The target is a DUF3237 domain-containing protein from a Planctomycetaceae bacterium.

Target sequence: MTTEFRCTGWWEQTGCGRQPMKSLSLQILQTGILGSGQDMVGTFSLAGKLQPDGTVRILKQYHNRHHVLYVGMYDGEGTMSGLWEIGPDHGRWLIHFETMKGTTTSDIQEIIPA

Starting minibinder: NPDKAELSPSVMEMIMKFVTSAVKGLKILKKKDKDKGSSYKKSKKQIKEFIEELFEIFGIDEKEAKKFEKLLNQ

The two are predicted to dock like this:
């Protein structure tokens, strides 16, 4: 059984500032992450892993184009953030699980063992 | 393993969309990567690693895993 989260997020690149990710959603099962969204570059799919120690690795695959590696940490309170890289280029990223009335960050705690 | 047998169709669709998008992107990179193919090879290796980890986590059976690997190695 997977849990689907609506998310907000952004990535940043020198000279362009923060770029929002739109229609961002994630499905999480155990340590696995699947998702989708779009930004100024295009529509993308996400596949990744959230380890019990909080480390996060997500491959952001722009549809029919290149991918970007997202590496970071989960803070335990609904936010993942870190650094992205593509070749020699890098920047920062953040993804936040939206908290809706009746939904809490404890739903995410059930996904991370320990 | 019962957990592997209960994987939902929507999860399978998301995995397939990631894989097919990655394969199409790799085909385009392969055509454009004239510099010894090093960017293509690095990208393919990274995609393969992530897909293999996902197969283990989401309990993708061996038949489906071979299908995805065949797509990746075209």
């Amino acid at each position: 059984m997977t849990t689907e989260f609506r998310c907000t997020g952004w990535w940043e690149q020198t000279g362009c500032g923060r770029q929002p990710m739109k229609s961002l959603s994630l499905q999480i099962l155990q340590t696995g992450i699947l998702g989708s969204g779009q930004d100024m570059v295009g529509t993308f799919s996400l596949a990744g892993k959230l380890q019990p120690d909080g480390t996060v690795r997500i491959l952001k695959q722009y549809h029919n184009r290149h991918h970007v590696l997202y590496v970071g940490m989960y803070d335990g309170e609904g936010t993942m953030s870190g650094l992205w890289e593509i070749g020699p280029d890098h920047g920062r990223w953040l993804i936040h699980f939206e908290t809706m009335k009746g939904t809490t960050t404890s739903d995410i705690q059930e996904i991370i063992p320990a | 393993n019962p957990d592997k047998a209960e994987l939902s169709p929507s999860v399978m669709e998301m995995i397939m969309k990631f894989v097919t998008s990655a394969v199409k992107g790799l085909k385009i990179l392969k055509k454009k990567d004239k510099d010894k193919g090093s960017s293509y090879k690095k990208s393919k290796k990274q995609i393969k690693e992530f897909i293999e980890e996902l197969f283990e986590i989401f309990g993708i059976d061996e038949k489906e895993a071979k299908k995805f690997e065949k797509l990746l190695n075209q």

All the structures and binding effects that follow are computed, and none has been measured.

## Variant 1

We begin with three binder edits: Leu7→Glu, Lys24→Glu and Phe50→Thr. Leu7, in a loop, grazes the target's Leu29, and Lys24, on helix 1, meets its Asn64. Phe50, on helix 2, covers target residues Gly48, Arg57, Ile58, Leu59 and Leu69.

The modelled interface improves, and this variant becomes the template for further edits. Glu7 has no lasting contact, Glu24 keeps Asn64, and Thr50 rests on the target's Ala47 and Leu59. The backbone of binder Pro9 gains a hydrogen bond to target Gln27. A smaller residue at 50 may let the helix settle, though no edit is tested alone.

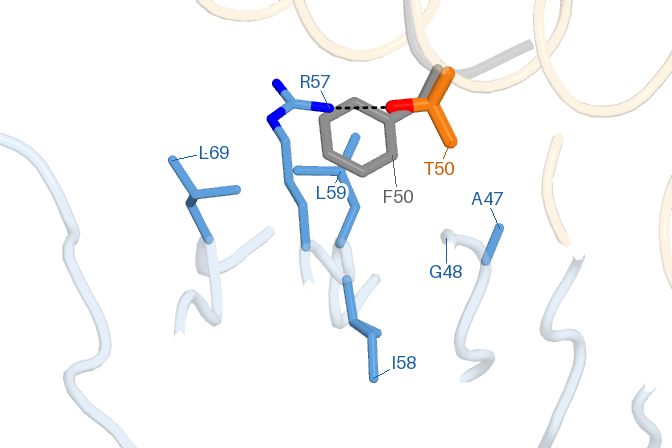
Phe50→Thr near target Ala47, Arg57 and Leu59, with the old side chain gray, the new one orange and target residues blue. Only one of the repeated predictions is pictured each time, with dashes for its possible hydrogen bonds; only those that persist from model to model count as bonds in the text.

## Variant 2

Next come Phe18→Met, Ala22→Gln and Gln46→Tyr. Phe18 lies across the target's Ser45, Leu46, Ala47, Leu59 and Gln61. Ala22 also meets Gln61, while Gln46 touches target Leu59 and hydrogen-bonds to His67.

The combination is predicted to be strongly deleterious. The pose changes, with Met18 keeping only Ser45 and Gln61, Gln22 bonding to the target's Asn64 backbone, and Tyr46 moving to its His66. Losing a broad aromatic face and the His67 bond plausibly unseats the binder.

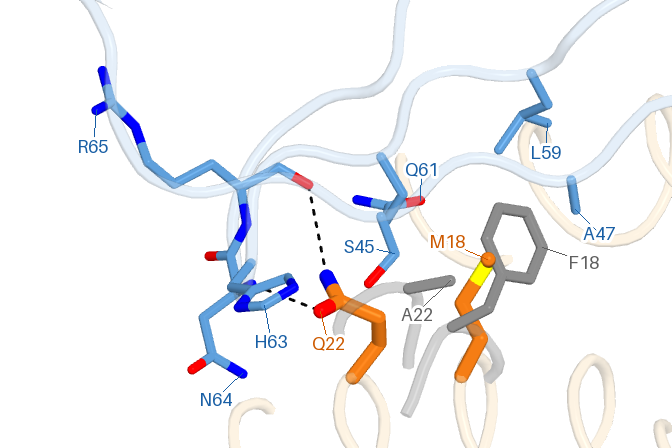
Phe18→Met and Ala22→Gln near target Ser45, Ala47, Leu59, Gln61 and Asn64.

## Variant 3

Here we have Glu53→Asp and Phe58→Ala. Glu53 leans on the target's Lys49, and Phe58 fills a patch formed by its Thr2, Leu29, Gly32 and Leu34.

The result is predicted to be neutral, so the template stays. Asp53 forms a salt bridge with Lys49. Ala58 only brushes Leu29, which binder Val11 and Ile57 now reach. These gains may offset the missing ring.

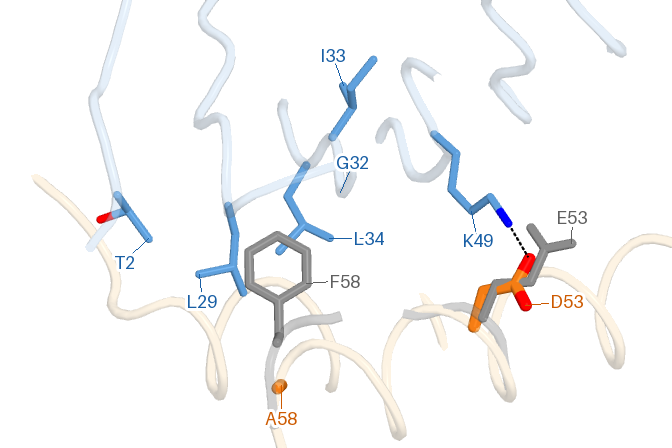
Phe58→Ala and Glu53→Asp beside target Leu29, Leu34 and Lys49.

## Variant 4

The edits are Lys17→Leu, on helix 1 against the target's His63, and Leu54→Gln, on helix 2 against its Ala47.

This variant is expected to be a weaker binder. Leu17 retains His63. Gln54 meets target Leu34 and Ala47 and hydrogen-bonds to the Gly48 backbone, but that bond may not repay the cost of burying an amide among nonpolar side chains.

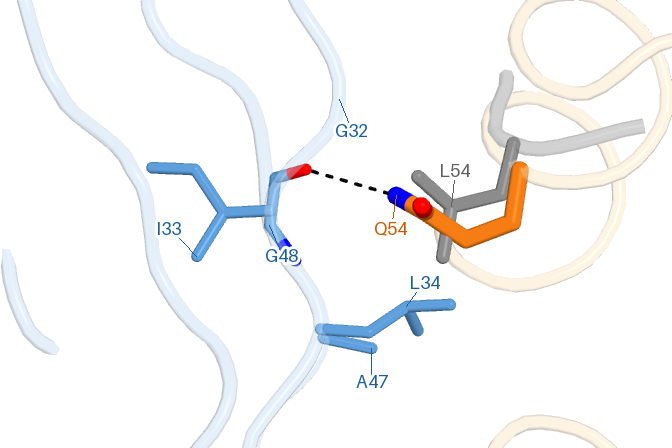
Leu54→Gln among target Leu34, Ala47 and Gly48.

## Variant 5

Now Ser8→Phe and Ser43→Ala accompany Glu53→Asp. Ser8, in the loop, skims the target's Glu4 and Gln27, Ser43 skims its His67, and Glu53 lies against its Lys49.

These edits are predicted to be beneficial, and all enter the template. Phe8 spreads over target Glu4, Phe5 and Gln27, Ala43 stays at the margin, and Asp53 again pairs with Lys49. The added surface and the salt bridge could both contribute.

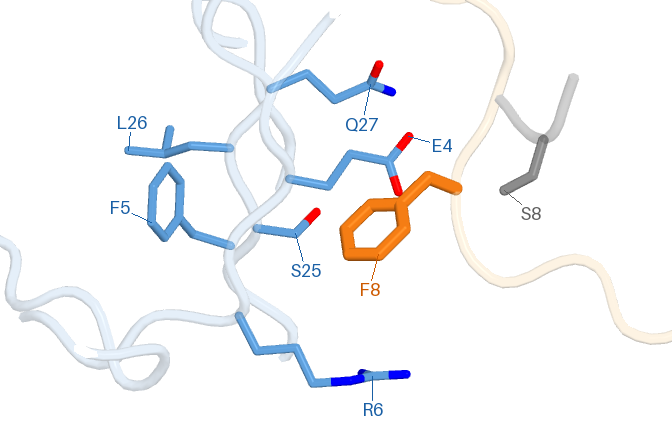
Ser8→Phe near target Glu4, Phe5 and Gln27, with the old binder laid onto the new pose.

## Variant 6

Asn1→Ser changes the binder's first residue, and Met16→Thr changes helix 1. Neither original residue maintains contact with the target.

The modelled interface improves, and both edits are carried forward. The replacements also stay clear of the target, so contacts do not explain the gain.

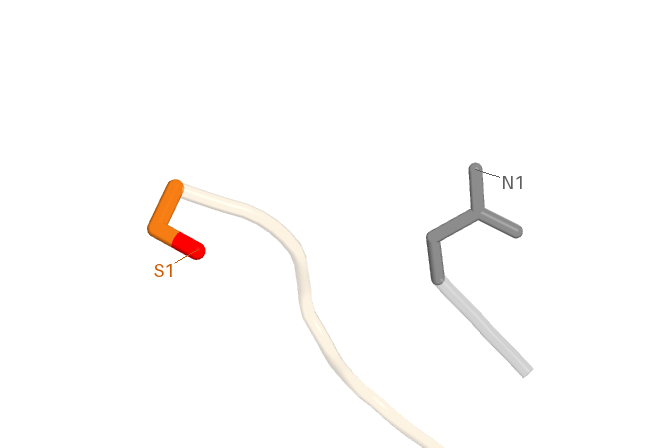
Asn1→Ser, with the old binder laid onto the new pose and no target residue close enough to draw.

## Variant 7

Consider Lys17→His, Ala43→Leu and Phe58→Met. On the target, Lys17 meets His63, Ala43 grazes His67, and Phe58 occupies the patch around Leu29 and Leu34.

A much weaker binder is expected. The complex cannot be modelled reliably, which leaves no new contacts to interpret and no way to single out an edit.

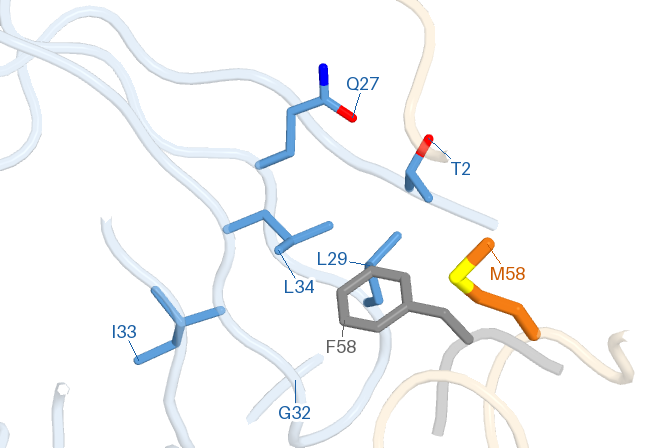
Phe58→Met near target Thr2, Leu29, Gly32 and Leu34.

## Variant 8

This variant carries Ile15→Met, Phe18→Asn and Leu54→Ala. Ile15 and Leu54 share the target's Leu34, Leu54 also reaches its Ala47, and Phe18 spans its Ser45, Ala47, Leu59 and Gln61.

The modelled interface deteriorates sharply. Met15 keeps Leu34, but Ala54 loses its hold, and Asn18 has only Ser45 and a hydrogen bond to the target's Leu46 backbone. Shrinking two hydrophobic residues probably hollows out the middle of the interface.

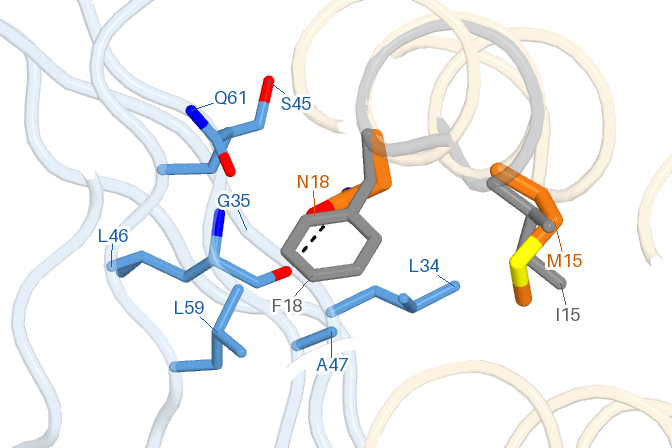
Phe18→Asn and Ile15→Met near target Leu34, Ser45, Leu46 and Ala47.

## Variant 9

We turn to Pro9→Met, Ser21→Gln and Phe58→Gly. The Pro9 backbone bonds to the target's Gln27, Ser21 sits against its His63, and Phe58 covers its Leu29 patch.

The set is predicted to be highly deleterious, and no trustworthy binding arrangement emerges. Removing proline and introducing glycine could loosen both loop and helix, though contacts cannot confirm this.

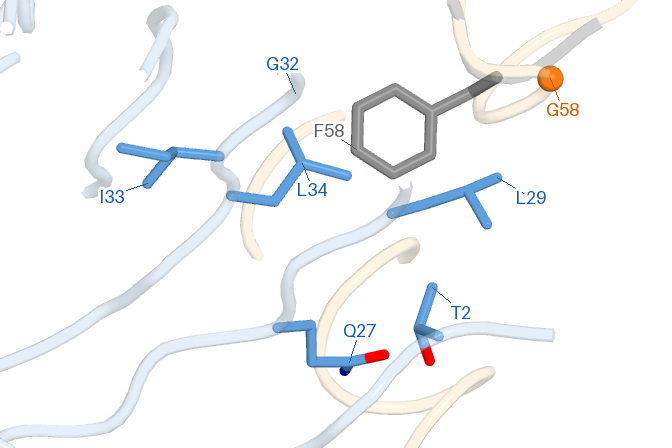
Phe58→Gly near target Leu29 and Leu34, with the variant laid onto the earlier design's pose.

## Variant 10

Both Lys17→Val and Lys30→Arg fall on helix 1. Lys17 touches the target's His63, whereas Lys30 has no regular partner there.

The pair is predicted to be neutral and is not retained. Val17 still meets His63 and Arg30 remains free, suggesting that the His63 contact does not require a positive charge.

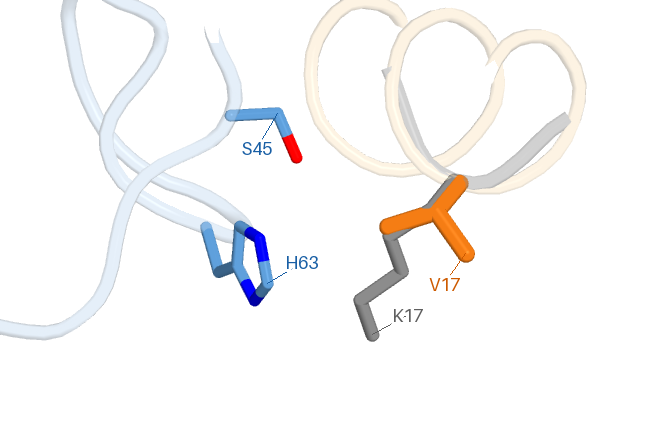
Lys17→Val beside target Ser45 and His63.

## Variant 11

The edits here are Lys42→Leu, Asp53→Glu and Phe58→Arg. Lys42 and Asp53 form salt bridges with the target's Glu85 and Lys49 respectively, and Phe58 sits on its Leu29 patch.

The modelled interface deteriorates. Both bridges disappear, and Arg58 keeps only Leu29. The lost ion pairs and a charge on a largely nonpolar patch are all plausible costs.

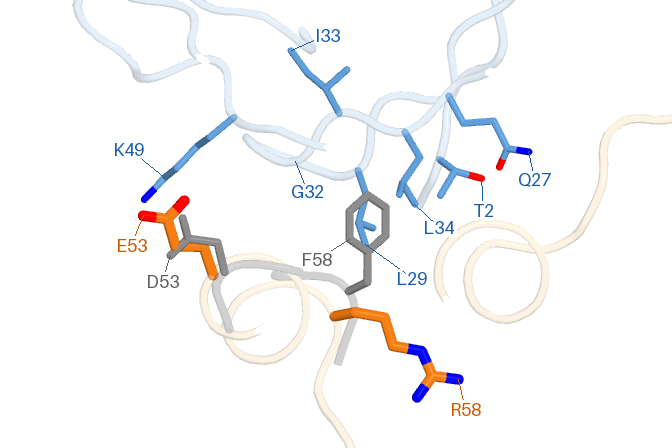
Phe58→Arg and Asp53→Glu near target Leu29, Leu34 and Lys49.

## Variant 12

Leu54→Gln returns, now with Glu64→Asp. Leu54 contacts the target's Leu34 and Ala47, while Glu64, on helix 3, lies outside the interface.

This is expected to be a far weaker binder. Gln54 again bonds to the target's Gly48 backbone, Asp64 stays uninvolved, and binder Lys42, Gln46 and Ile57 each lose a contact. With two different companions, glutamine at 54 accompanies a decline, which suggests that this site prefers a hydrophobic residue.

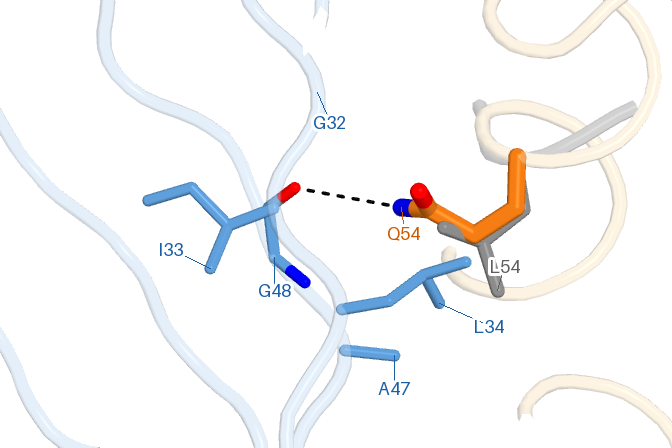
Leu54→Gln beside target Leu34, Ala47 and Gly48.

## Variant 13

Next are Glu7→Asp, Ala43→Ile and Phe58→Pro. Glu7 and Ala43 lightly touch the target's Arg6 and His67 respectively, and Phe58 lies over its Leu29 and Leu34.

The effect is predicted to be severely deleterious. Asp7 loses touch and Ile43 engages His67, while Pro58 merely skims target Gln30. Binder Ile57 also leaves target Thr31 and Lys49. Since alanine at 58 is tolerated in an earlier template, proline may be distorting the helix as well as vacating the patch.

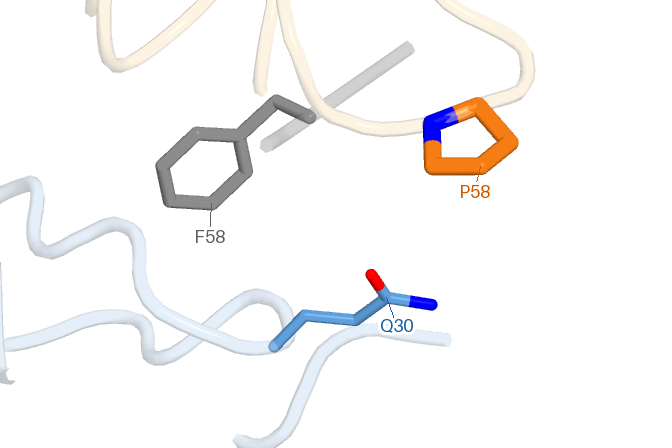
Phe58→Pro near target Gln30, with the old binder laid onto the new pose.

## Variant 14

Take Lys17→Val, Ala43→Ser and Thr50→Val. Lys17 meets the target's His63 and Ala43 brushes its His67. Thr50 rests on target Ala47 and Leu59 and hydrogen-bonds to Arg57.

The modelled interface is about as good as before, and the template stands. Val17 and Ser43 keep those contacts. Val50, similar in shape to threonine, gives up the hydrogen bond but adds target Gly48, so size may matter more here than polarity. The bridge from binder Lys42 to target Glu85 also goes, apparently at little cost.

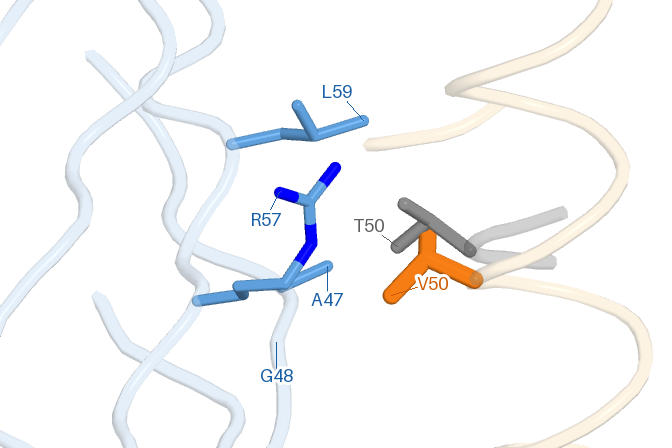
Thr50→Val among target Ala47, Gly48, Arg57 and Leu59.

## Variant 15

This variant combines Lys17→Leu, Asp53→Glu and Ile57→Gln. On the target, Lys17 touches His63, Asp53 pairs with Lys49, and Ile57 nestles against Thr31, Gly32 and Lys49.

The modelled interface deteriorates greatly. Leu17 keeps His63, and Gln57 meets Gly32 and hydrogen-bonds to Thr31. However, Gln57 leaves Lys49 and Glu53 hardly reaches it. Releasing that lysine from both sides is a likely cause.

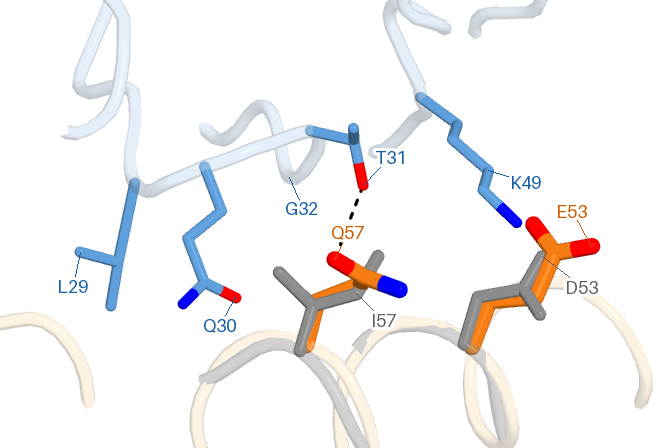
Ile57→Gln and Asp53→Glu near target Thr31, Gly32 and Lys49.

## Variant 16

Here the edits are Met14→Glu, Ala43→Arg and Phe58→Leu. Met14 lies along the target's Gln27, Leu34 and Gly35, Ala43 grazes its His67, and Phe58 covers its Leu29 patch.

A weaker binder is expected. Arg43 bonds to the His67 backbone and reaches target Ile86, but Glu14 loses Gln27 and Leu58 keeps only Leu29. A carboxylate beside Leu34 and thinner coverage at 58 may outweigh the additions.

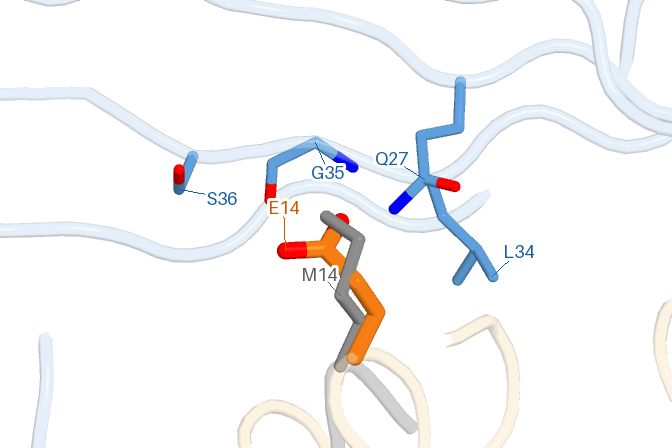
Met14→Glu near target Gln27, Leu34 and Gly35.

## What the predictions favor

The best design is variant 6, which has a confidently modelled interface and is expected to be a much stronger binder than the start. It carries Asn1→Ser, Leu7→Glu, Ser8→Phe, Met16→Thr, Lys24→Glu, Ser43→Ala, Phe50→Thr and Glu53→Asp.

Final sequence: SPDKAEEFPSVMEMITKFVTSAVEGLKILKKKDKDKGSSYKKAKKQIKETIEDLFEIFGIDEKEAKKFEKLLNQ

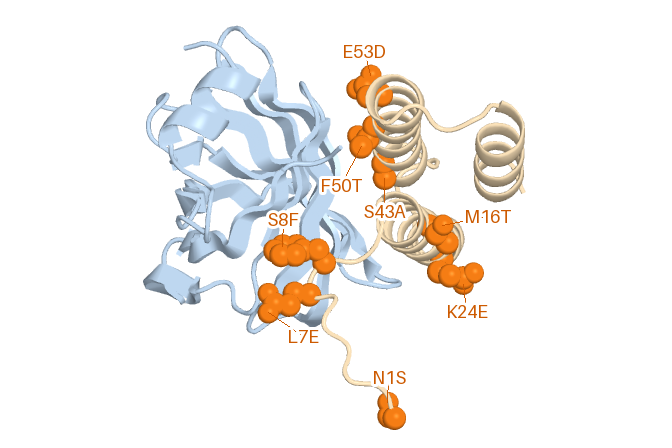
The final complex, with the target pale blue, the binder pale orange and side chains that differ from the start as orange spheres.

Because edits come in groups, these preferences are inferences. The predictions favor hydrophobic coverage of the target's strands: binder Phe18 over Ala47 and Leu59, Met14, Ile15 and Leu54 around Leu34, and Ile57 between Gly32 and Lys49. Binder Phe8 extends this surface to the target's Glu4 and Phe5. Phe58 suits the target's Leu29 patch, although alanine is tolerated there alongside Glu53→Asp.

Binder position 50 appears to suit a compact threonine or valine, 43 a small residue, and 17 either lysine or valine. Among polar contacts, the favored designs pair binder Asp53 with target Lys49, Gln46 with target His67, and the Pro9 backbone with target Gln27.

The predictions argue against shrinking Phe18, placing polar or charged residues at binder positions 14, 54 and 57, and putting proline or glycine at 58. On this target, a new hydrogen bond seems a poor trade for well-fitted hydrophobic contact.